The target is nitrogenase-stabilizing/protective protein NifW 2, from Cyanobacteriota.

Target sequence: MTWDIEQFNKLVSAEEYFEFFQLPYDPRVVQVSRLHILKQFSQSIQEIDANNSQASQAEKLDLYCTALKQAYEVFLSSTPLEQKLFKVFKQKPKNIVMLTEIATS

Starting minibinder: SLEEILEKIFELIEKGENAEKGFKKFFNKLMELFKKGKSKKYIYDQIRYVKNQLKYRAEELGSEDFEEFLDYFIFQAGKFEKAIKSQ

Predicted structure:
Amino acid sequence: MTWDIEQFNKLVSAEEYFEFFQLPYDPRVVQVSRLHILKQFSQSIQEIDANNSQASQAEKLDLYCTALKQAYEVFLSSTPLEQKLFKVFKQKPKNIVMLTEIATS
Amino acid sequence: SLEEILEKIFELIEKGENAEKGFKKFFNKLMELFKKGKSKKYIYDQIRYVKNQLKYRAEELGSEDFEEFLDYFIFQAGKFEKAIKSQ
């Protein structure tokens, strides 16, 4: 799948970013922490852009995808709803081994 | 209109509700106006106005919700400006 920077720049709501990158997410975690996730994400994007001025569009979008995943993971450990919602969401067997399973624990 | 969209956005934030759909409408309307010939200066002025309004309300009301949506808006506006430059 090739991501397009012009489409990325048009995204607005938190869920749009996860869906753009085709990242699995717990909707309840995003609902509760959306603005904090996006704040962390935006700070990471600023650092990525500052440190990777020579990177191609595709390389930057790969870094952005990783940054969004990491921003989301920061708030998994701060919300008690993670396991309940991931089971309902059913994204588990598609492309993630476990919900990073409480790996943080 | 932009004014009606913004009024709804600020109302939602004051109520502690999710204003993201309102901001989506705002940026869609700005893109529409830009494609219809509004200058980049006009677009930047609208963005600056919203930043100032969010900041003013965050400070005057002591509102965490307005502070969070100010951060949100700054991020989204930065990307929007890149999108119109690619037009």

Every structure and outcome here is a computer prediction, and none has been confirmed by experiment.

Does predicted binding rise after Phe69Leu, a replacement in the binder's fourth helix?

Result: No, it falls, and the starting design remains the parent, the best design so far. Phe69 rests against the target's Leu35, while the leucine variant cannot be placed reliably on the target. The smaller side chain may cover Leu35 less well than a ring does.

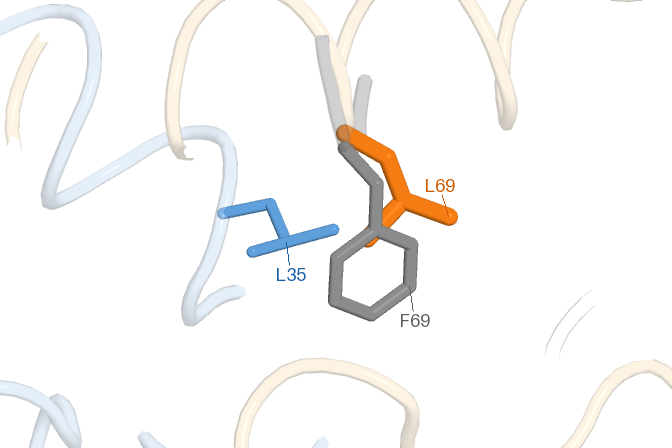
Phe69Leu beside target Leu35, with the old side chain in gray, the new one in orange and the target in blue. The close-ups each come from a single predicted structure, whose polar contacts are dashed; the text goes by what most predictions agree on, which may be fewer bonds.

Does Lys79Phe, farther along that helix, raise predicted binding?

Result: It doesn't; it lowers it sharply. Lys79 lies against target Phe8, Asn9 and Tyr17, and hydrogen-bonds to Tyr17 and the backbone of Leu11. The variant's position is uncertain, but a phenylalanine side chain can make neither bond.

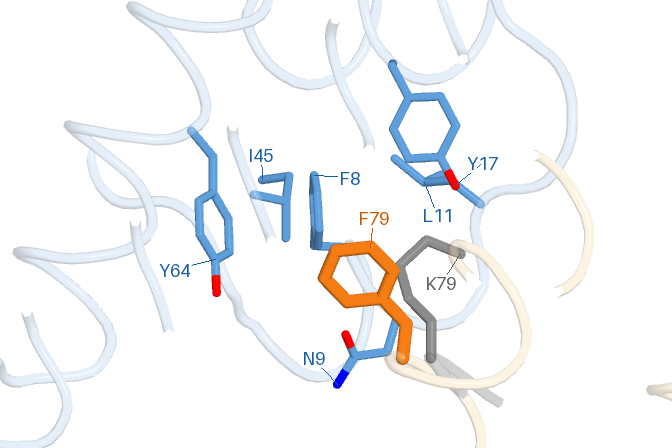
Lys79Phe among target Phe8, Asn9, Leu11 and Tyr17.

Would Phe27Trp, in the binder's second helix, tighten or loosen the modelled grip?

Result: Loosen it, by a lot. Phe27 only grazes target Val12, and with tryptophan no convincing complex forms. So light a contact hardly explains the loss, though the bigger ring may crowd the binder's own helices.

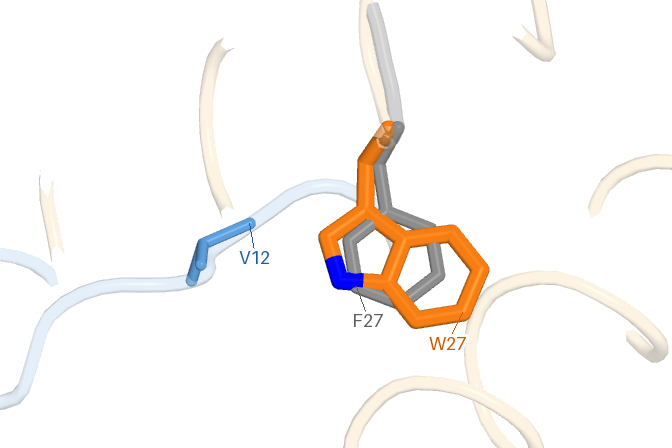
Phe27Trp next to target Val12.

Would Phe69Tyr disrupt predicted binding?

Result: No, it enhances it, and this variant becomes the parent. Tyr69 leans on target Leu35 just as phenylalanine does. The ring is preserved and gains a hydroxyl, but no new contact accounts for the improvement.

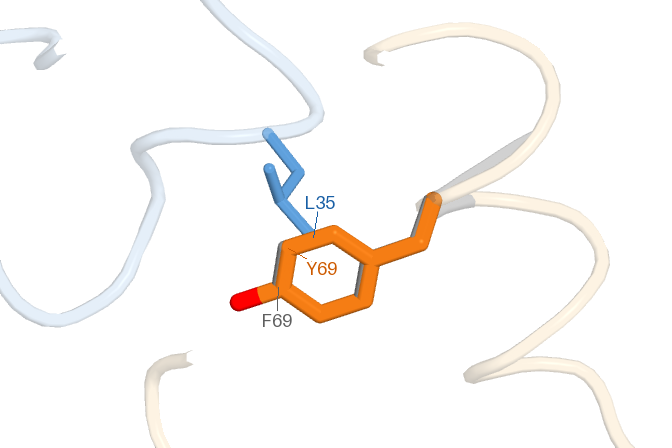
Phe69Tyr alongside target Leu35.

How does Phe23Gln, in the second helix, stack up against the parent on predicted binding?

Result: Far behind it. Phe23 just brushes target Val12, and the glutamine variant finds no dependable fit. The ring may matter mainly as hydrophobic support within the binder, a job that a polar amide does poorly.

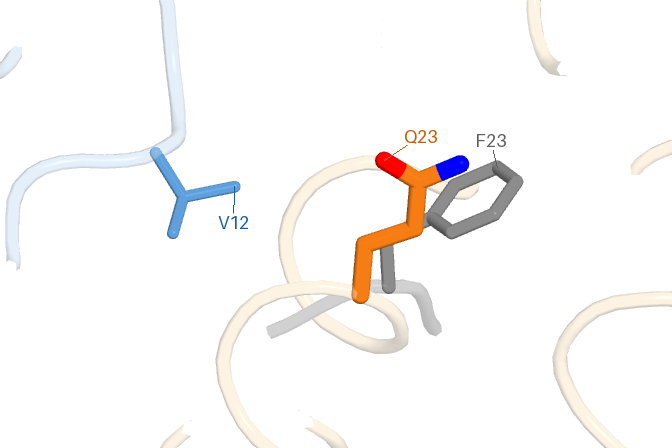
Phe23Gln near target Val12.

Does computed binding rise after Gln76Met, in the fourth helix?

Result: No, it falls steeply. Gln76 sits against target Val12 and hydrogen-bonds to that residue's backbone and to target Tyr17. How the variant would sit is unclear, but methionine has a similar length without the amide, which points to those bonds as the loss.

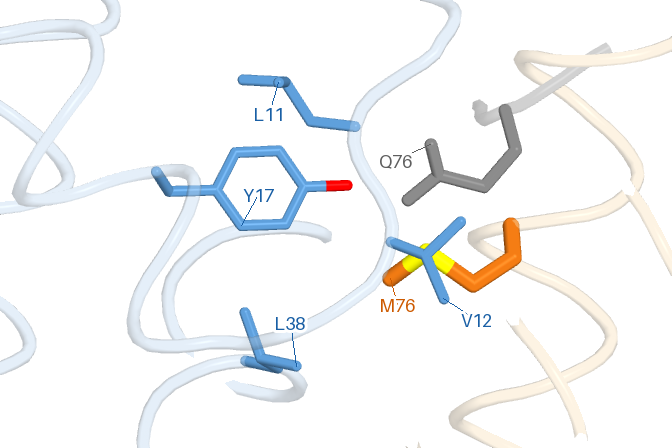
Gln76Met with target Leu11, Val12, Tyr17 and Leu38.

Does Phe75Asn, one position earlier, raise predicted binding?

Result: It doesn't; it lowers it greatly. Phe75 nestles among target Tyr17, Phe41, Ser42 and Ile45, a largely hydrophobic patch. Asparagine is probably too small and polar to fill that space, and the variant has no well-defined binding position.

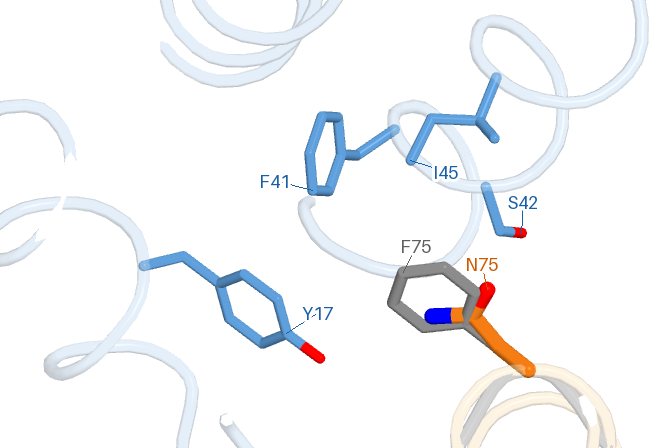
Phe75Asn amid target Tyr17, Phe41, Ser42 and Ile45.

Would Asp65Ile, near the start of the fourth helix, tighten or loosen the modelled grip?

Result: Tighten it, so Ile65 joins Tyr69 in the parent. Asp65 has no consistent partner on the target, whereas isoleucine just reaches target Leu35. Trading a charge for a hydrocarbon near that leucine may help, although the touch is too faint to be a full explanation.

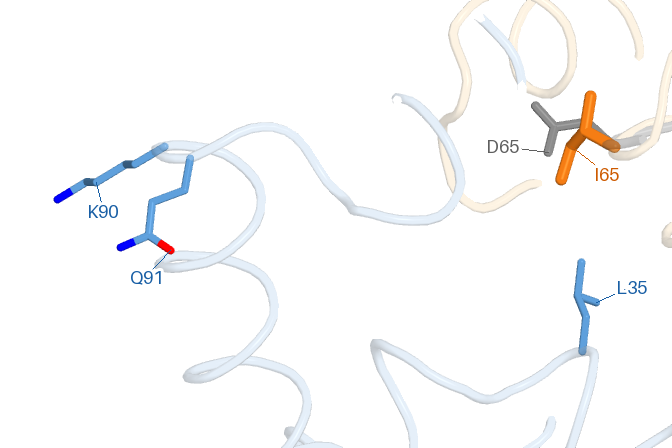
Asp65Ile with target Leu35, Lys90 and Gln91.

Would Glu20Ser, in the second helix, disrupt predicted binding?

Result: Yes, severely. Glu20 presses against target Ser13 and Arg34, forms a salt bridge with that arginine and hydrogen-bonds to the backbone of target Ala14. The serine variant cannot be positioned with confidence, plausibly because a short, neutral side chain has neither the reach nor the charge for this role.

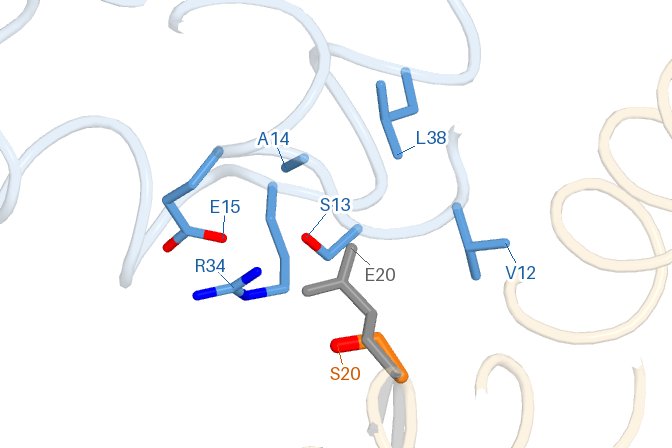
Glu20Ser near target Ser13, Ala14, Glu15 and Arg34.

How does Phe80His, in the fourth helix, stack up against the parent on computed binding?

Result: Ahead of it, and His80 is carried forward. Phe80 only skims target Asn9, while the smaller, polar histidine ring settles against target Lys10 and hydrogen-bonds to its backbone. Elsewhere, binder Ala83 gains a contact with Lys10, and binder Gln76 loses its bond to the backbone of target Val12. The closer fit around Lys10 seems to outweigh that loss.

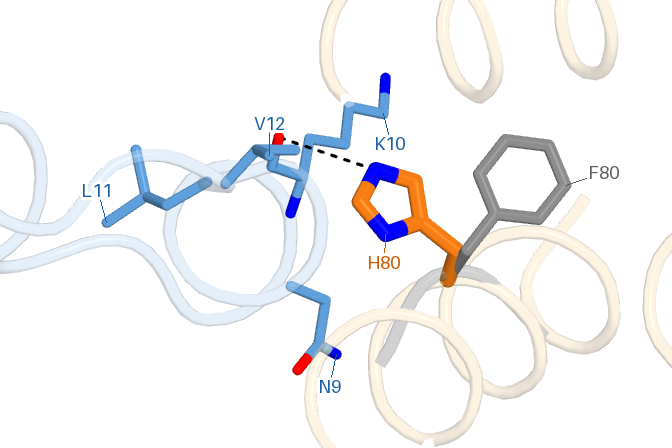
Phe80His beside target Asn9, Lys10, Leu11 and Val12.

Does predicted binding rise after Gln76Met is made in this updated parent?

Result: No, it falls a long way. Methionine keeps glutamine's contact with target Val12 and also lies against target Tyr17, but the hydrogen bond to Tyr17 is gone. This suggests that filling the space is no substitute for giving the tyrosine a polar partner.

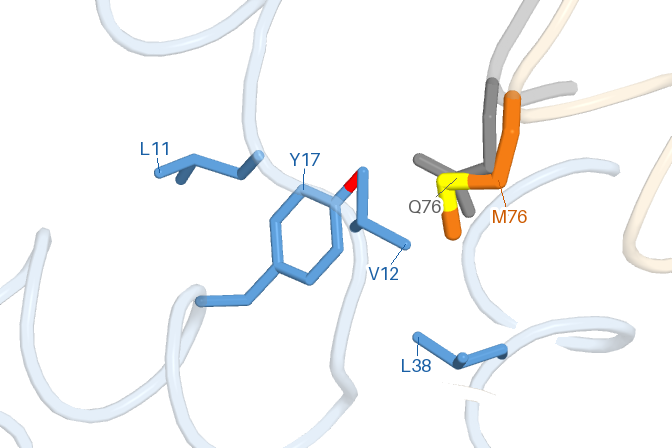
Gln76Met among target Leu11, Val12, Tyr17 and Leu38.

Does Lys79Leu raise computed binding?

Result: It doesn't; it lowers it drastically. Leucine touches target Phe8, Asn9 and Tyr17, as lysine does, but makes no hydrogen bond to Tyr17 or the target's Leu11 backbone. It appears to imitate lysine's hydrocarbon stem while missing the important amino tip.

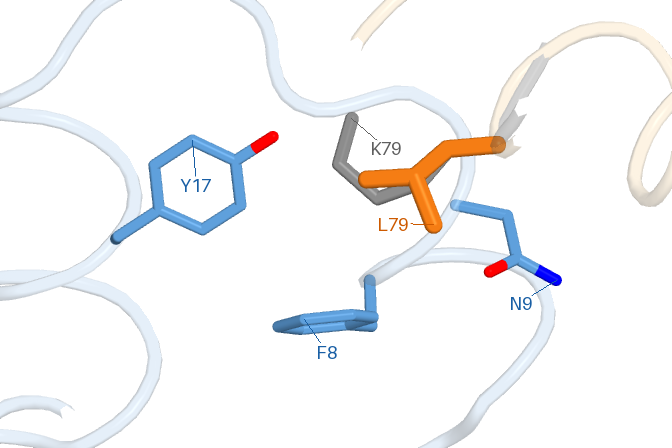
Lys79Leu with target Phe8, Asn9 and Tyr17.

Would Ala83Ile, near the end of the fourth helix, tighten or loosen the predicted grip?

Result: Tighten it, and the parent takes on Ile83. Alanine reaches only target Lys10, while the larger, branched isoleucine spans both Asn9 and Lys10. Binder His80 gives up its hydrogen bond to the Lys10 backbone, so the broader packing apparently more than compensates.

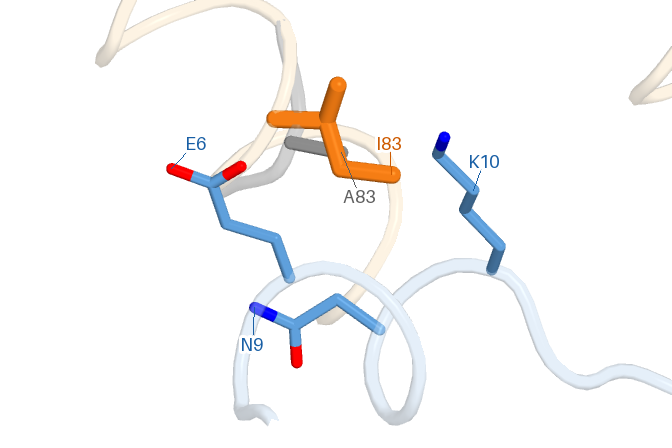
Ala83Ile near target Glu6, Asn9 and Lys10.

Would Tyr69Arg disrupt modelled binding?

Result: Yes, badly. Tyr69 covers target Leu35, and the arginine variant yields no trustworthy complex. A flexible, charged side chain is probably a poor match for this hydrophobic spot, where both aromatic residues also fare better than leucine.

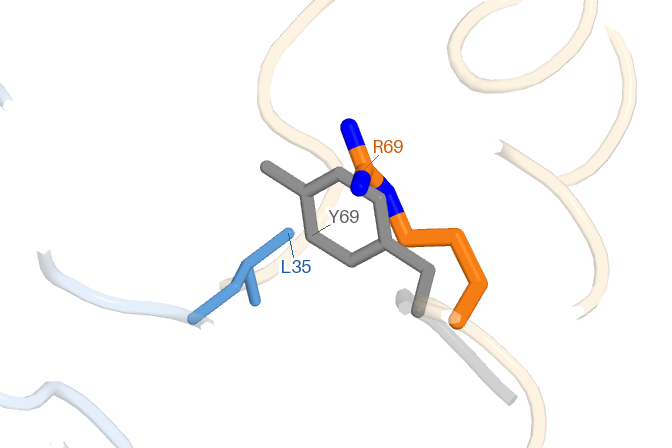
Tyr69Arg next to target Leu35.

How does Lys79Tyr stack up against the parent on predicted binding?

Result: Far behind it. The variant's placement is unresolved, so its contacts are unknown. Tyrosine can form hydrogen bonds, but a hydroxyl on a rigid ring likely cannot reproduce lysine's links to target Tyr17 and the Leu11 backbone.

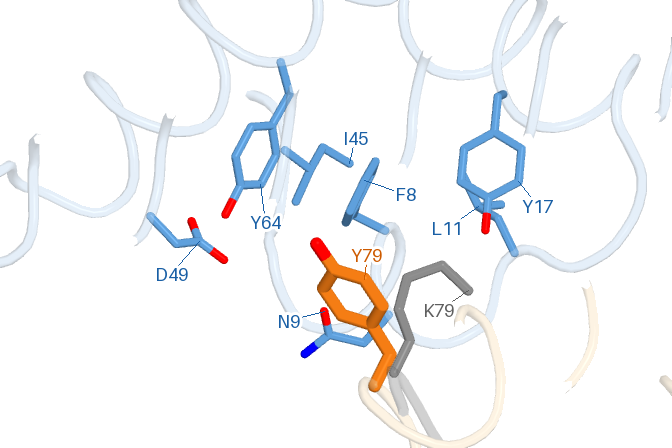
Lys79Tyr amid target Phe8, Asn9, Leu11 and Tyr17.

Does computed binding rise after Glu20Arg?

Result: No, it drops heavily, leaving the parent unchanged. Glu20 sits close to the like-charged target Glu15, but it also pairs with target Arg34. No reliable arrangement emerges for the variant, and reversing the charge probably turns that salt bridge into a repulsion. Together with the serine trial, this suggests that glutamate's bonds are worth more than relief from Glu15.

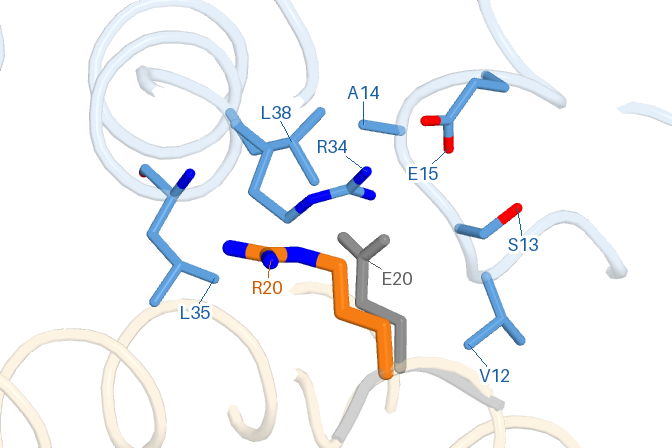
Glu20Arg with target Ser13, Ala14, Glu15 and Arg34.

The best design in the series combines Asp65Ile, Phe69Tyr, Phe80His and Ala83Ile, and its predicted binding ranks far above that of the starting design.

Final minibinder: SLEEILEKIFELIEKGENAEKGFKKFFNKLMELFKKGKSKKYIYDQIRYVKNQLKYRAEELGSEIFEEYLDYFIFQAGKHEKIIKSQ

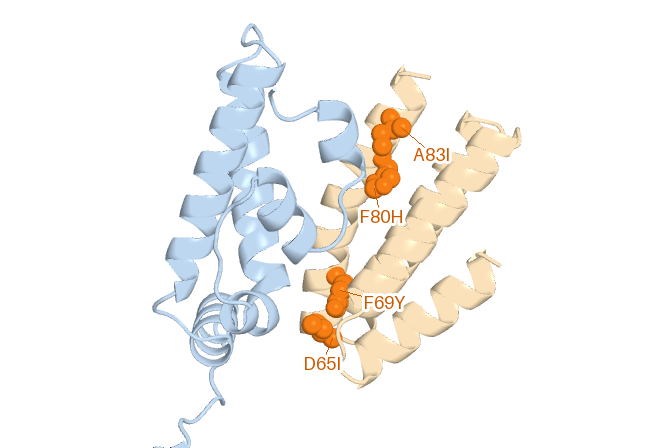
The whole final complex, with the target in pale blue, the binder in pale orange and the side chains that differ from the start as orange spheres.

For this target, the predictions favor a binder whose fourth helix carries most of the interface, supported by the second. Three polar binder residues stand out: Glu20 for target Arg34 and the Ala14 backbone, Gln76 for target Tyr17, and Lys79 for Tyr17 and the target's Leu11 backbone. The final model also has binder Tyr72 against target Val12, Leu35 and Leu38, and salt bridges from binder Lys24 and Asp71 to target Glu16 and Lys39, respectively, though no trial tests these positions.

Around the polar anchors, the predictions favor close packing. On the binder, that means phenylalanine at 75 for the patch around target Phe41, and an aromatic ring at 69, preferably tyrosine, over target Leu35. Histidine at 80 and isoleucine at 83 suit the target's Asn9 and Lys10 stretch, and isoleucine is preferred to aspartate at the peripheral position 65.

The predictions argue against trading the hydrogen-bonding side chains at 76 and 79 for hydrophobic or aromatic ones, even when the packing survives. They also disfavor removing or reversing the charge at 20, a small polar residue at 75, and leucine or arginine at 69. Binder Phe23 and Phe27 look best left alone, since a residue with little target contact can still be costly to replace.